# Mutations in a minibinder against a cupin barrel protein

The target was a Cupin 2 conserved barrel domain-containing protein from unclassified Chloroflexota.

Target sequence: MPGLMKKNLDAPDETMSYPDGSRAQMLALGESFVARSTLLPGWSWDTQVRRYGGGPSCPMTHREYVVSGRIRYVFDDGSEAEAQPGDHLLIPPGHRGAVIGGEPCVLLDW

Starting binder sequence: MKLLEKQYMVFMRKKGEIVKVDFDIYDLSEDNAQINAEIYKFKEDEKEFVFKDSKIFTAPKKDLYGGLYLKIVMALLKSQR

Backbone model:
């Protein structure tokens, strides 16, 4: 019978990196998935994704939780929202994120 | 099948390897979508993305969030060996 299954994001199945050293550590456990993004100060969609072949904005819906730090989202319609530690977000397509302040922003996605 | 949306991700692996994954999401049934995913690697010599692999996934429409796409990316990366 299956028992406890355990993995740790410090030993991820895969790591995605950005040119500035920001990263997303990802793991899967059965059918479940979780990623932890550590986005350094100065990280933004424009500087780290768009410049390197990404589109003008992220086309995906994201479910996120802000562990620490702060991030601002700008949407295709020009609206903005800020997120802070403890926020649980459902982020619609057409967004561009930018880390706010001098601290890293740590996010969970699933 | 009707195309519901197109999505993509671009990211860097192992410092310097740039990867793109394109997703086409189709209306498969009332409750499910089909996701056709294609993975490309950026070739410095050619200065363009070169196709490497593709896979088709089925998922509940309620699960169409970033986490699902990251899971698909991981599956594609494993098949890249």
């Amino acid at each position: 019978m299956p028992g406890l299954m355990k993995k740790n994001l410090d030993a991820p199945d895969e790591t995605m990196s950005y040119p500035d050293g920001s990263r997303a550590q990802m793991l899967a456990l059965g059918e479940s998935f979780v990623a932890r993004s550590t986005l350094l100060p100065g990280w933004s969609w424009d500087t780290q994704v768009r410049r390197y072949g990404g589109g003008p904005s992220c086309p995906m819906t994201h479910r996120e939780y802000v562990v620490s730090g702060r991030i601002r989202y700008v949407f295709d319609d020009g609206s903005e929202a800020e997120a802070q530690p403890g926020d649980h977000l459902l982020i619609p397509p057409g967004h561009r994120g930018a880390v706010i302040g001098g601290e890293p922003c740590v996010l969970l996605d699933w | 099948m009707k195309l519901l949306e197109k999505q993509y991700m671009v990211f860097m692996r192992k410092k310097g390897e740039i990867v793109k994954v394109d997703f086409d999401i189709y209306d498969l049934s009332e409750d499910n979508a089909q996701i056709n995913a294609e993975i490309y690697k950026f070739k410095e010599d050619e200065k363009e993305f070169v196709f490497k692999d593709s896979k088709i996934f089925t998922a509940p429409k309620k699960d169409l969030y970033g986490g699902l796409y990251l899971k698909i990316v991981m599956a594609l990366l494993k098949s890249q060996r």

All structures and effects on binding described here were computed, and are best read as plausible estimates rather than measurements.

1. The first mutant combined K6R, in the binder's first strand, with M74L, in its helix, and was computed to be neutral relative to the starting design. Neither sequence could be placed reliably on the target, so no contacts were available to explain the result. The starting design was retained.

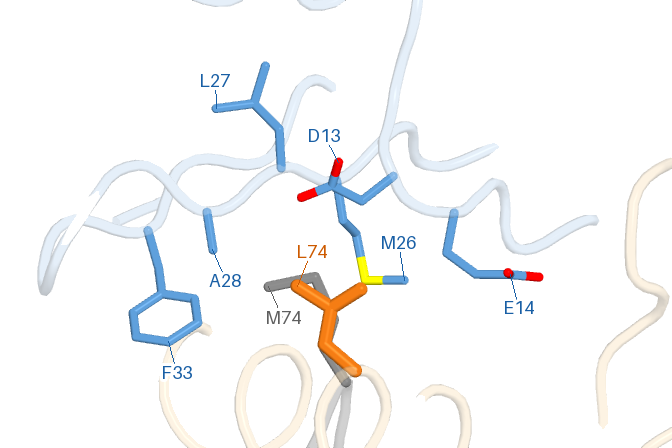
Binder mutation M74L, with the old side chain in gray, the new one in orange, and target residues D13, E14, M26, L27, A28 and F33 in blue. These views use one predicted model apiece and draw its polar contacts as dashes; only those that persist from model to model count as bonds in the text.

2. F11D and M12D, neighbors in the first strand, together gave a predicted loss. The binding pose remained uncertain. Aspartate is poorly suited to strands, and exchanging two hydrophobic side chains for adjacent negative charges may have disturbed this one, although the mutations were not tested separately.

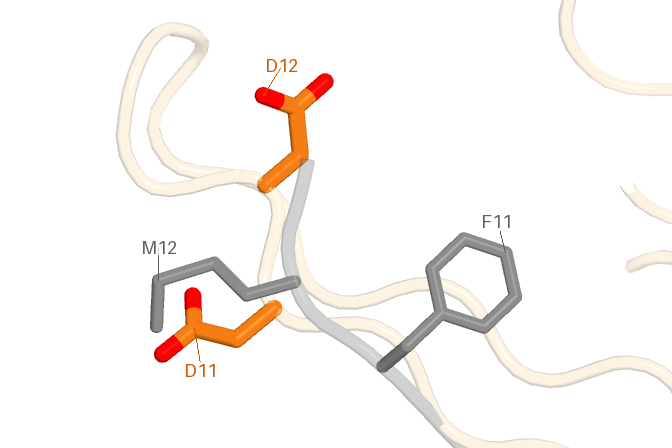
Binder mutations F11D and M12D, with the old binder laid onto the new pose and no target residue close enough to draw.

3. K71R, in the helix, left the score about level. The exchange preserved a long, positively charged side chain, and the binder still had no well-defined position on the target. It was not kept.

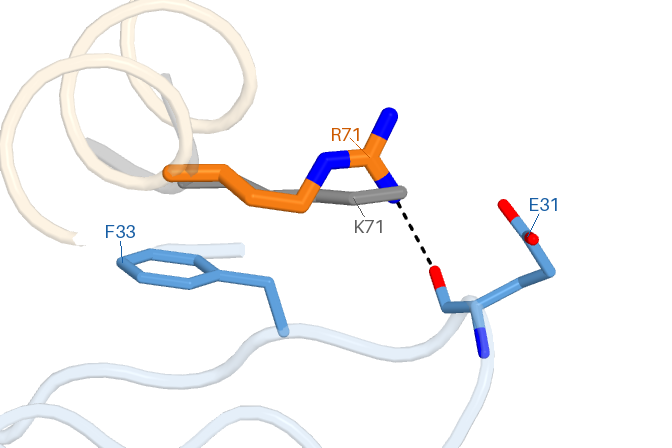
Binder mutation K71R beside target E31 and F33.

4. V10E, in the first strand, brought no clear predicted gain or loss. The glutamate lay against target Y52, whereas the valine had lacked a dependable placement. This contact came without any evident benefit, and valine stayed.

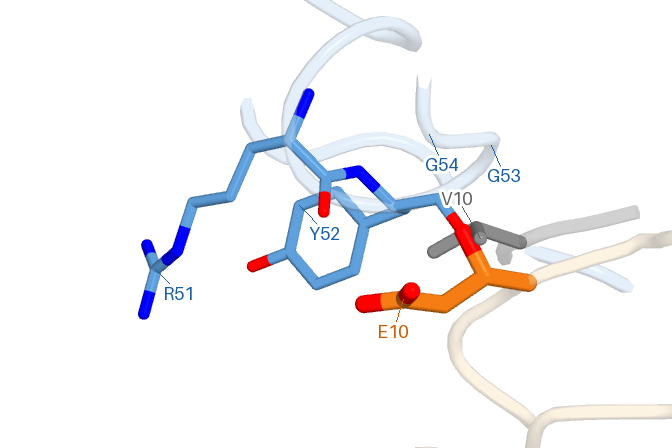
Binder mutation V10E near target R51, Y52, G53 and G54.

5. Pairing V10T in the first strand with M74R in the helix was computed to be unfavorable. Both mutations made hydrophobic positions more polar, which may have removed useful nonpolar surface. With the pose unresolved before and after, the loss could not be traced to either one.

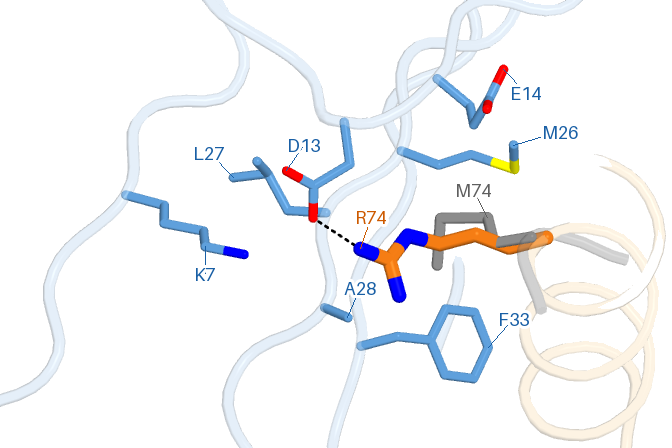
Binder mutation M74R among target residues including D13, E14, M26 and F33.

6. I18A, in the second strand, was neither superior nor inferior by the score. The small alanine made no consistent contact with the target, and the uncertain starting pose did not reveal what the isoleucine had contributed. The starting sequence remained the best design so far.

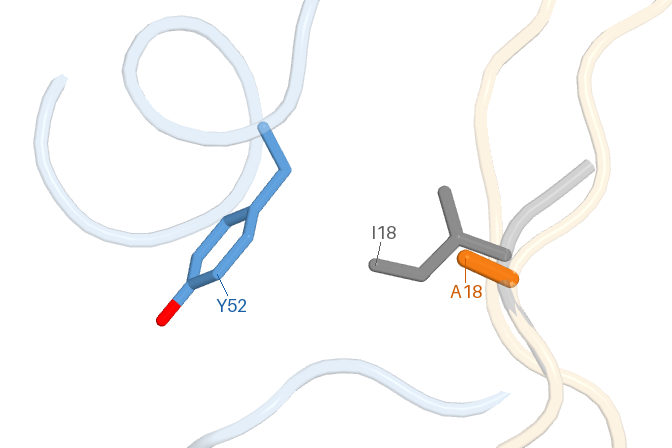
Binder mutation I18A with target Y52.

7. The helix mutation Y69F was computed to make little difference. Phenylalanine kept the aromatic ring without the hydroxyl and rested on target M60, a chemically reasonable partner for a ring. There was no trustworthy pose of the original tyrosine for comparison, and the mutation was dropped.

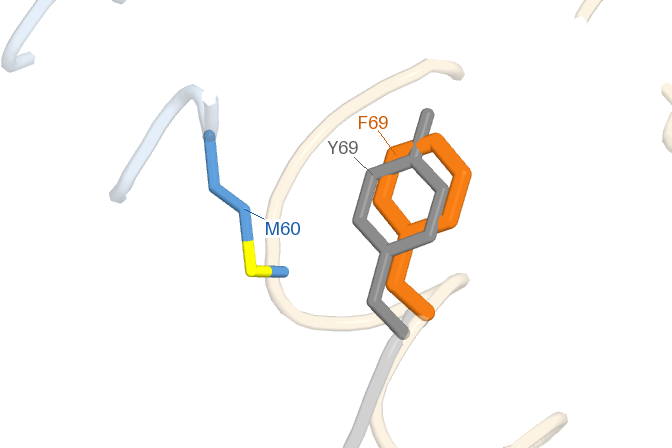
Binder mutation Y69F beside target M60.

8. L70K, also in the helix, produced a large predicted gain. Where the leucine design had no settled pose, the lysine lay along target M26, F33, A35 and D109 and formed a salt bridge with D109. Lysine probably suited this site because its methylene groups could cover the hydrophobic residues while its amine paired with the carboxylate, which leucine cannot do. This mutant became the best design so far.

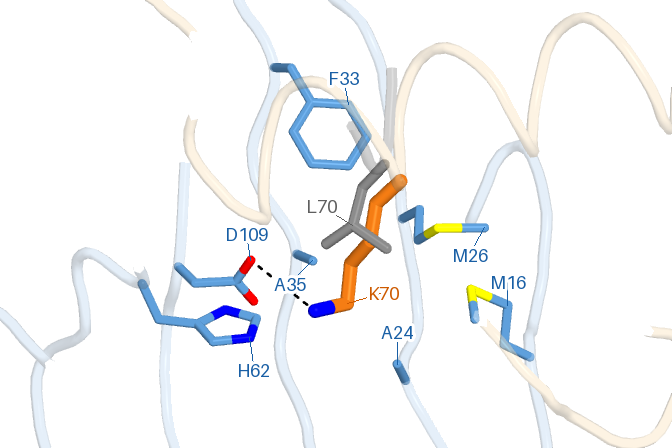
Binder mutation L70K among target residues including M26, F33, A35 and D109.

9. Adding R13N in the first strand and F49Y in the fourth to the L70K design was computed to be favorable. Binder R13 had formed a salt bridge with target E14, whereas asparagine made no lasting contact. Binder F49 had only grazed target Y52 and G53, but tyrosine, with its added hydroxyl, hydrogen-bonded to the backbone of Y52. Elsewhere, binder V73 and K78 met target M16 and E14 respectively, while binder K70 lost touch with target A35. The new hydrogen bond may have helped, but neither mutation was tested alone. Both were carried forward with L70K.

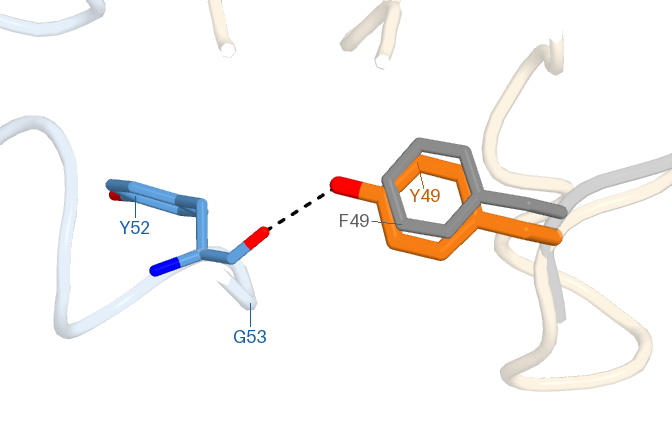
Binder mutation F49Y beside target Y52 and G53.

10. Y65L, in the loop before the helix, and Y69E, within it, made a mutant far inferior by the score to the best design so far. Binder Y65 had covered target T61, R63 and L90, whereas leucine offered only a backbone hydrogen bond to R63. Glutamate at binder position 69 still touched target M60. Binder G66 exchanged its backbone hydrogen bond with target T61 for one to R63, suggesting that the loop had shifted. Removing either ring could have contributed.

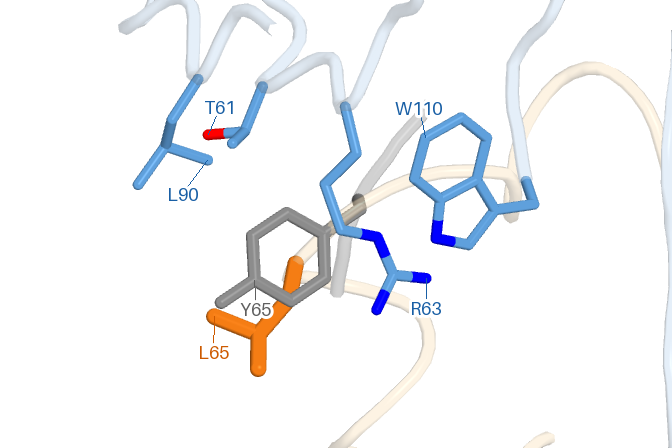
Binder mutation Y65L with target T61, R63, L90 and W110.

11. Y69E alone gave a large predicted loss, so the preceding result could not be pinned on Y65L. The contact with target M60 persisted, but a carboxylate was presumably a poorer partner for methionine than an aromatic ring. Binder Q7 and G66 lost hydrogen bonds to the backbones of target P59 and T61 respectively, and binder V10 parted from target Y52. New contacts, including a salt bridge from binder K14 to target E14, did not compensate.

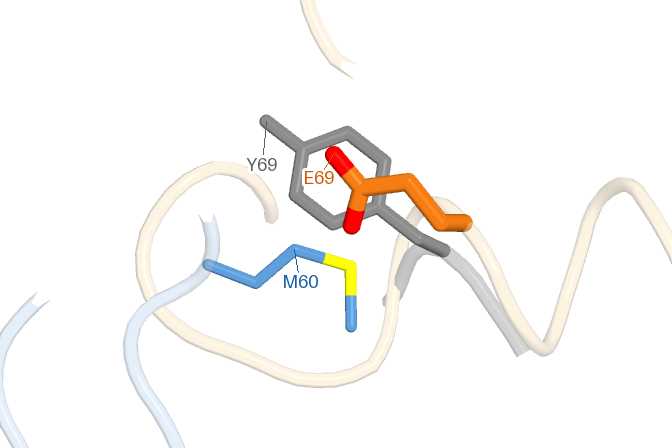
Binder mutation Y69E beside target M60.

12. M74Y, in the helix, was computed to be about neutral. Tyrosine occupied the same target patch as methionine (D13, E14, M26, L27, A28 and F33) and added a hydrogen bond to D13. However, binder K70 and V73 lost their respective contacts with target M26 and M16, which may have offset that bond. Methionine was retained.

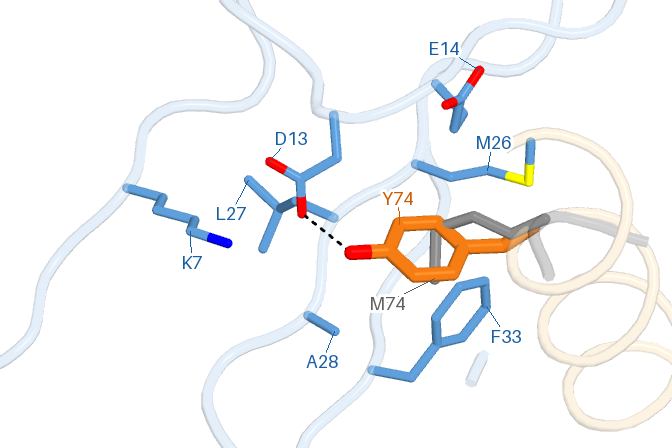
Binder mutation M74Y among target residues including D13, E14, M26 and F33.

13. Combining the loop mutation K62R with Y69E was computed to be strongly unfavorable. Binder K62 had no regular partner on the target, and arginine only brushed target E31 and R63. The glutamate stayed against target M60 and gained a hydrogen bond to target H62, yet binder Q7 separated from target P59, and binder V10 from target Y52. The resemblance to Y69E alone suggested that the extra hydrogen bond could not replace the ring.

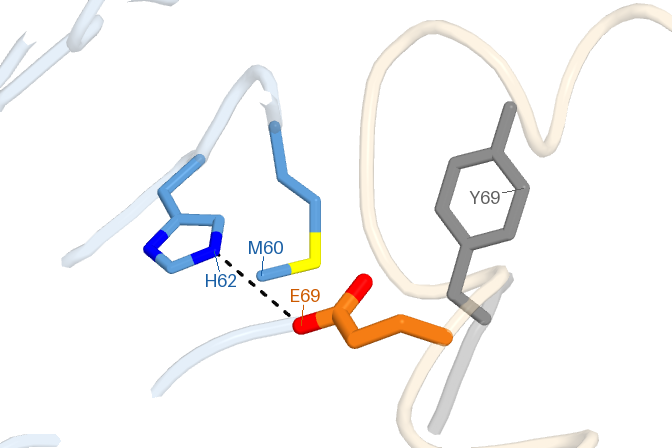
Binder mutation Y69E with target M60 and H62.

14. Q7D with M12L, both in the first strand, was inferior by the score. Aspartate remained against target P59 and M60 but lacked the hydrogen bonds that glutamine had made to their backbones. Leucine reproduced the methionine's contacts with target S17, Y18 and P19, including the main-chain hydrogen bond to S17. The missing bonds, the added negative charge or the branched shape of leucine could each have been responsible.

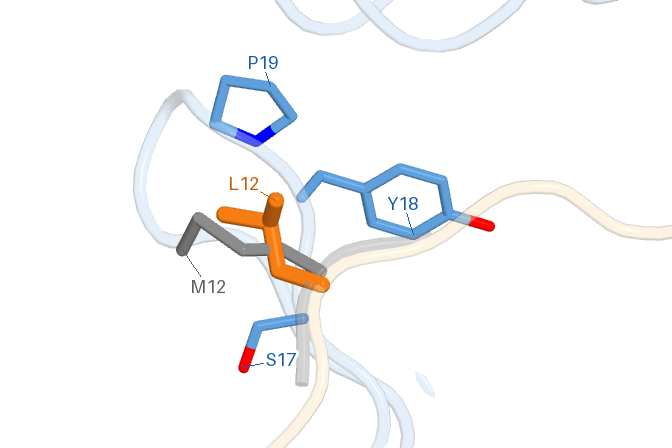
Binder mutation M12L alongside target S17, Y18 and P19.

15. Y69N resulted in a large predicted loss. Asparagine still reached target M60, but binder Q7 again came away from target P59, and binder V10 from target Y52. Because a neutral amide behaved much like glutamate, charge alone was an unlikely explanation. More probably, the bulk and nonpolar face of the ring helped seat the binder so that its first strand could engage fully.

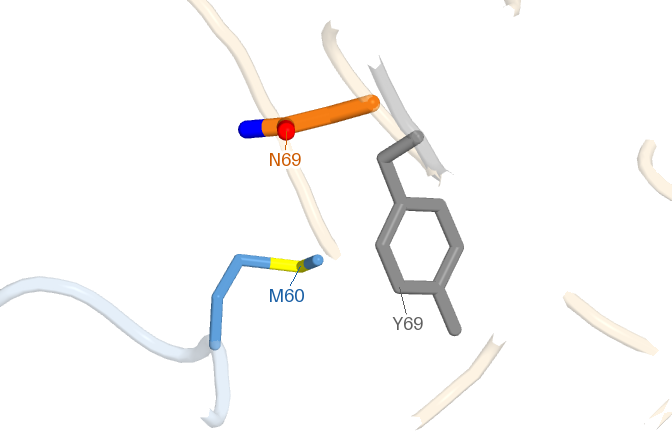
Binder mutation Y69N beside target M60.

16. With Q7V in the first strand and K71I in the helix, the score was essentially unchanged. Valine kept contact with target P59 and M60 without glutamine's hydrogen bonds, and isoleucine took over the lysine's contact with target F33. Nearby, the packing of binder K70, V73 and M74 shifted somewhat. The glutamine's bonds therefore seemed dispensable, unless K71I masked their loss. Neither mutation was adopted.

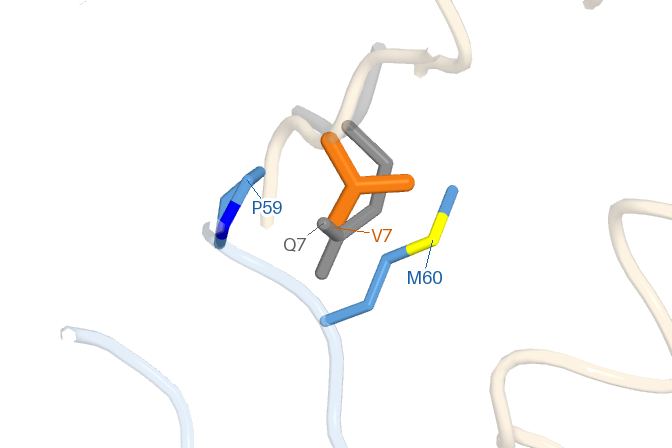
Binder mutation Q7V next to target P59 and M60.

17. M9W and I18Y, in the first and second strands, were together computed to be highly unfavorable. Tryptophan touched target M16 and M60, as methionine had, and tyrosine kept the isoleucine's partners, target P19 and Y52. Only the contact between binder K78 and target E14 disappeared, so the contacts explained little. Crowding by one or both larger side chains was a possible cause.

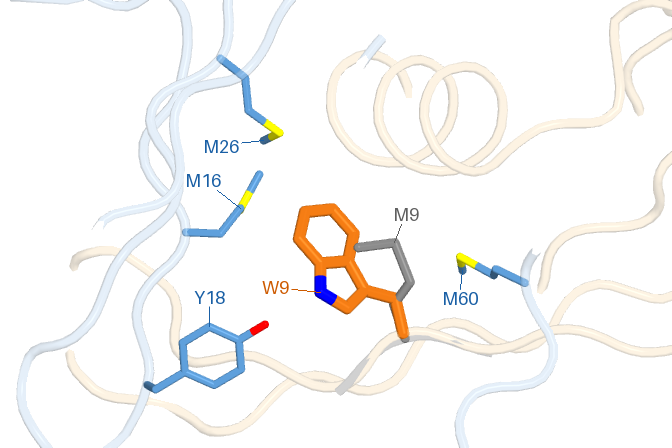
Binder mutation M9W among target M16, Y18, M26 and M60.

18. The mutant carrying Y8S in the first strand and Y69V in the helix was far inferior by the score. Binder Y8 had nestled against target W45, G54 and P59 and hydrogen-bonded to the backbones of target G55 and S57, whereas serine reached only G54. Valine at position 69 scarcely met target M60, which also lost contact with binder M9, although binder I25 now touched it. Both smaller residues gave up packing, and their shares of the loss could not be separated.

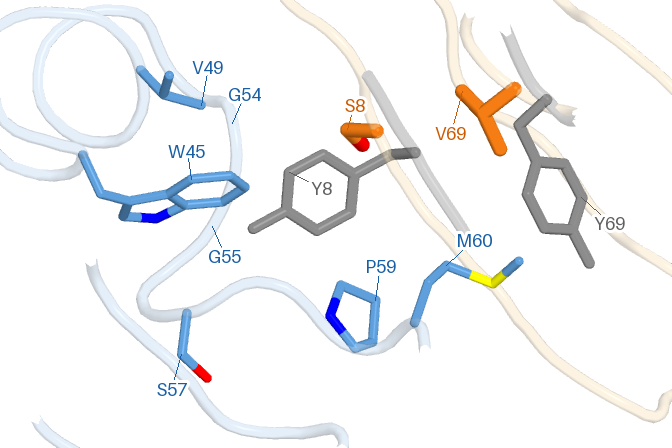
Binder mutations Y8S and Y69V with target residues including W45, G54, P59 and M60.

19. M12Q in the first strand and V73H in the helix led to a large predicted loss. Binder M12 had lain along target S17, Y18 and P19, and binder V73 against target M16, but the mutant could no longer be positioned with any certainty. More polar side chains may have been ill suited to these sites, though either mutation could have dominated.

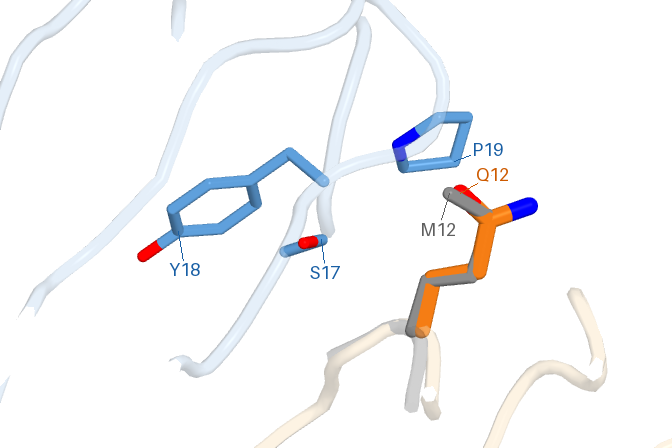
Binder mutation M12Q with target S17, Y18 and P19.

The best design overall was mutant 9, which carried R13N, F49Y and L70K. It was far superior to the starting design by the score, and its interface was predicted with confidence.

Final binder sequence: MKLLEKQYMVFMNKKGEIVKVDFDIYDLSEDNAQINAEIYKFKEDEKEYVFKDSKIFTAPKKDLYGGLYKKIVMALLKSQR

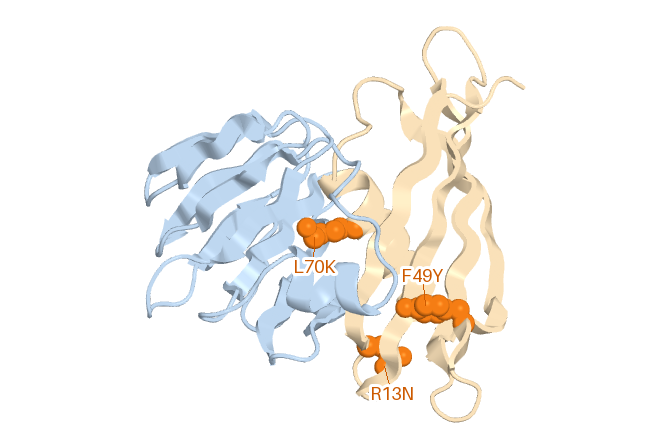
The final complex, with the target in pale blue, the binder in pale orange, and the side chains that differ from the start as orange spheres.

The predictions favored a binder that engaged this target mainly through its helix and first strand. The clearest preference was for lysine at binder position 70, crossing target M26 and F33 to pair with D109. Beside it, position 69 appeared to need an aromatic ring against target M60. Farther along the binder, V73 met target M16, position 74 accepted methionine or tyrosine over the target patch around M26 and F33, and L77, K78 and R81 gathered at target E14, the arginine forming a salt bridge.

In the first strand, the favored design used Y8 for both packing and hydrogen bonds to the target backbone, followed by hydrophobic residues at positions 9 to 12 and a main-chain bond from M12 to target S17. Position 7 tolerated valine in place of glutamine, at least alongside K71I. Binder I18 and Y49 engaged target Y52, while binder Y65 and G66 met the target strand around T61. Support for these choices came largely from modelled contacts and paired mutations, and was correspondingly less direct.

The predictions argued most firmly against glutamate or asparagine at binder position 69. As pairs, they also disfavored shrinking positions 8 and 69, enlarging 9 and 18, placing polar residues at 12 and 73 or at 10 and 74, introducing aspartates at 11 and 12, and combining Q7D with M12L. An added hydrogen bond or salt bridge was no guarantee of a predicted gain when existing packing was lost.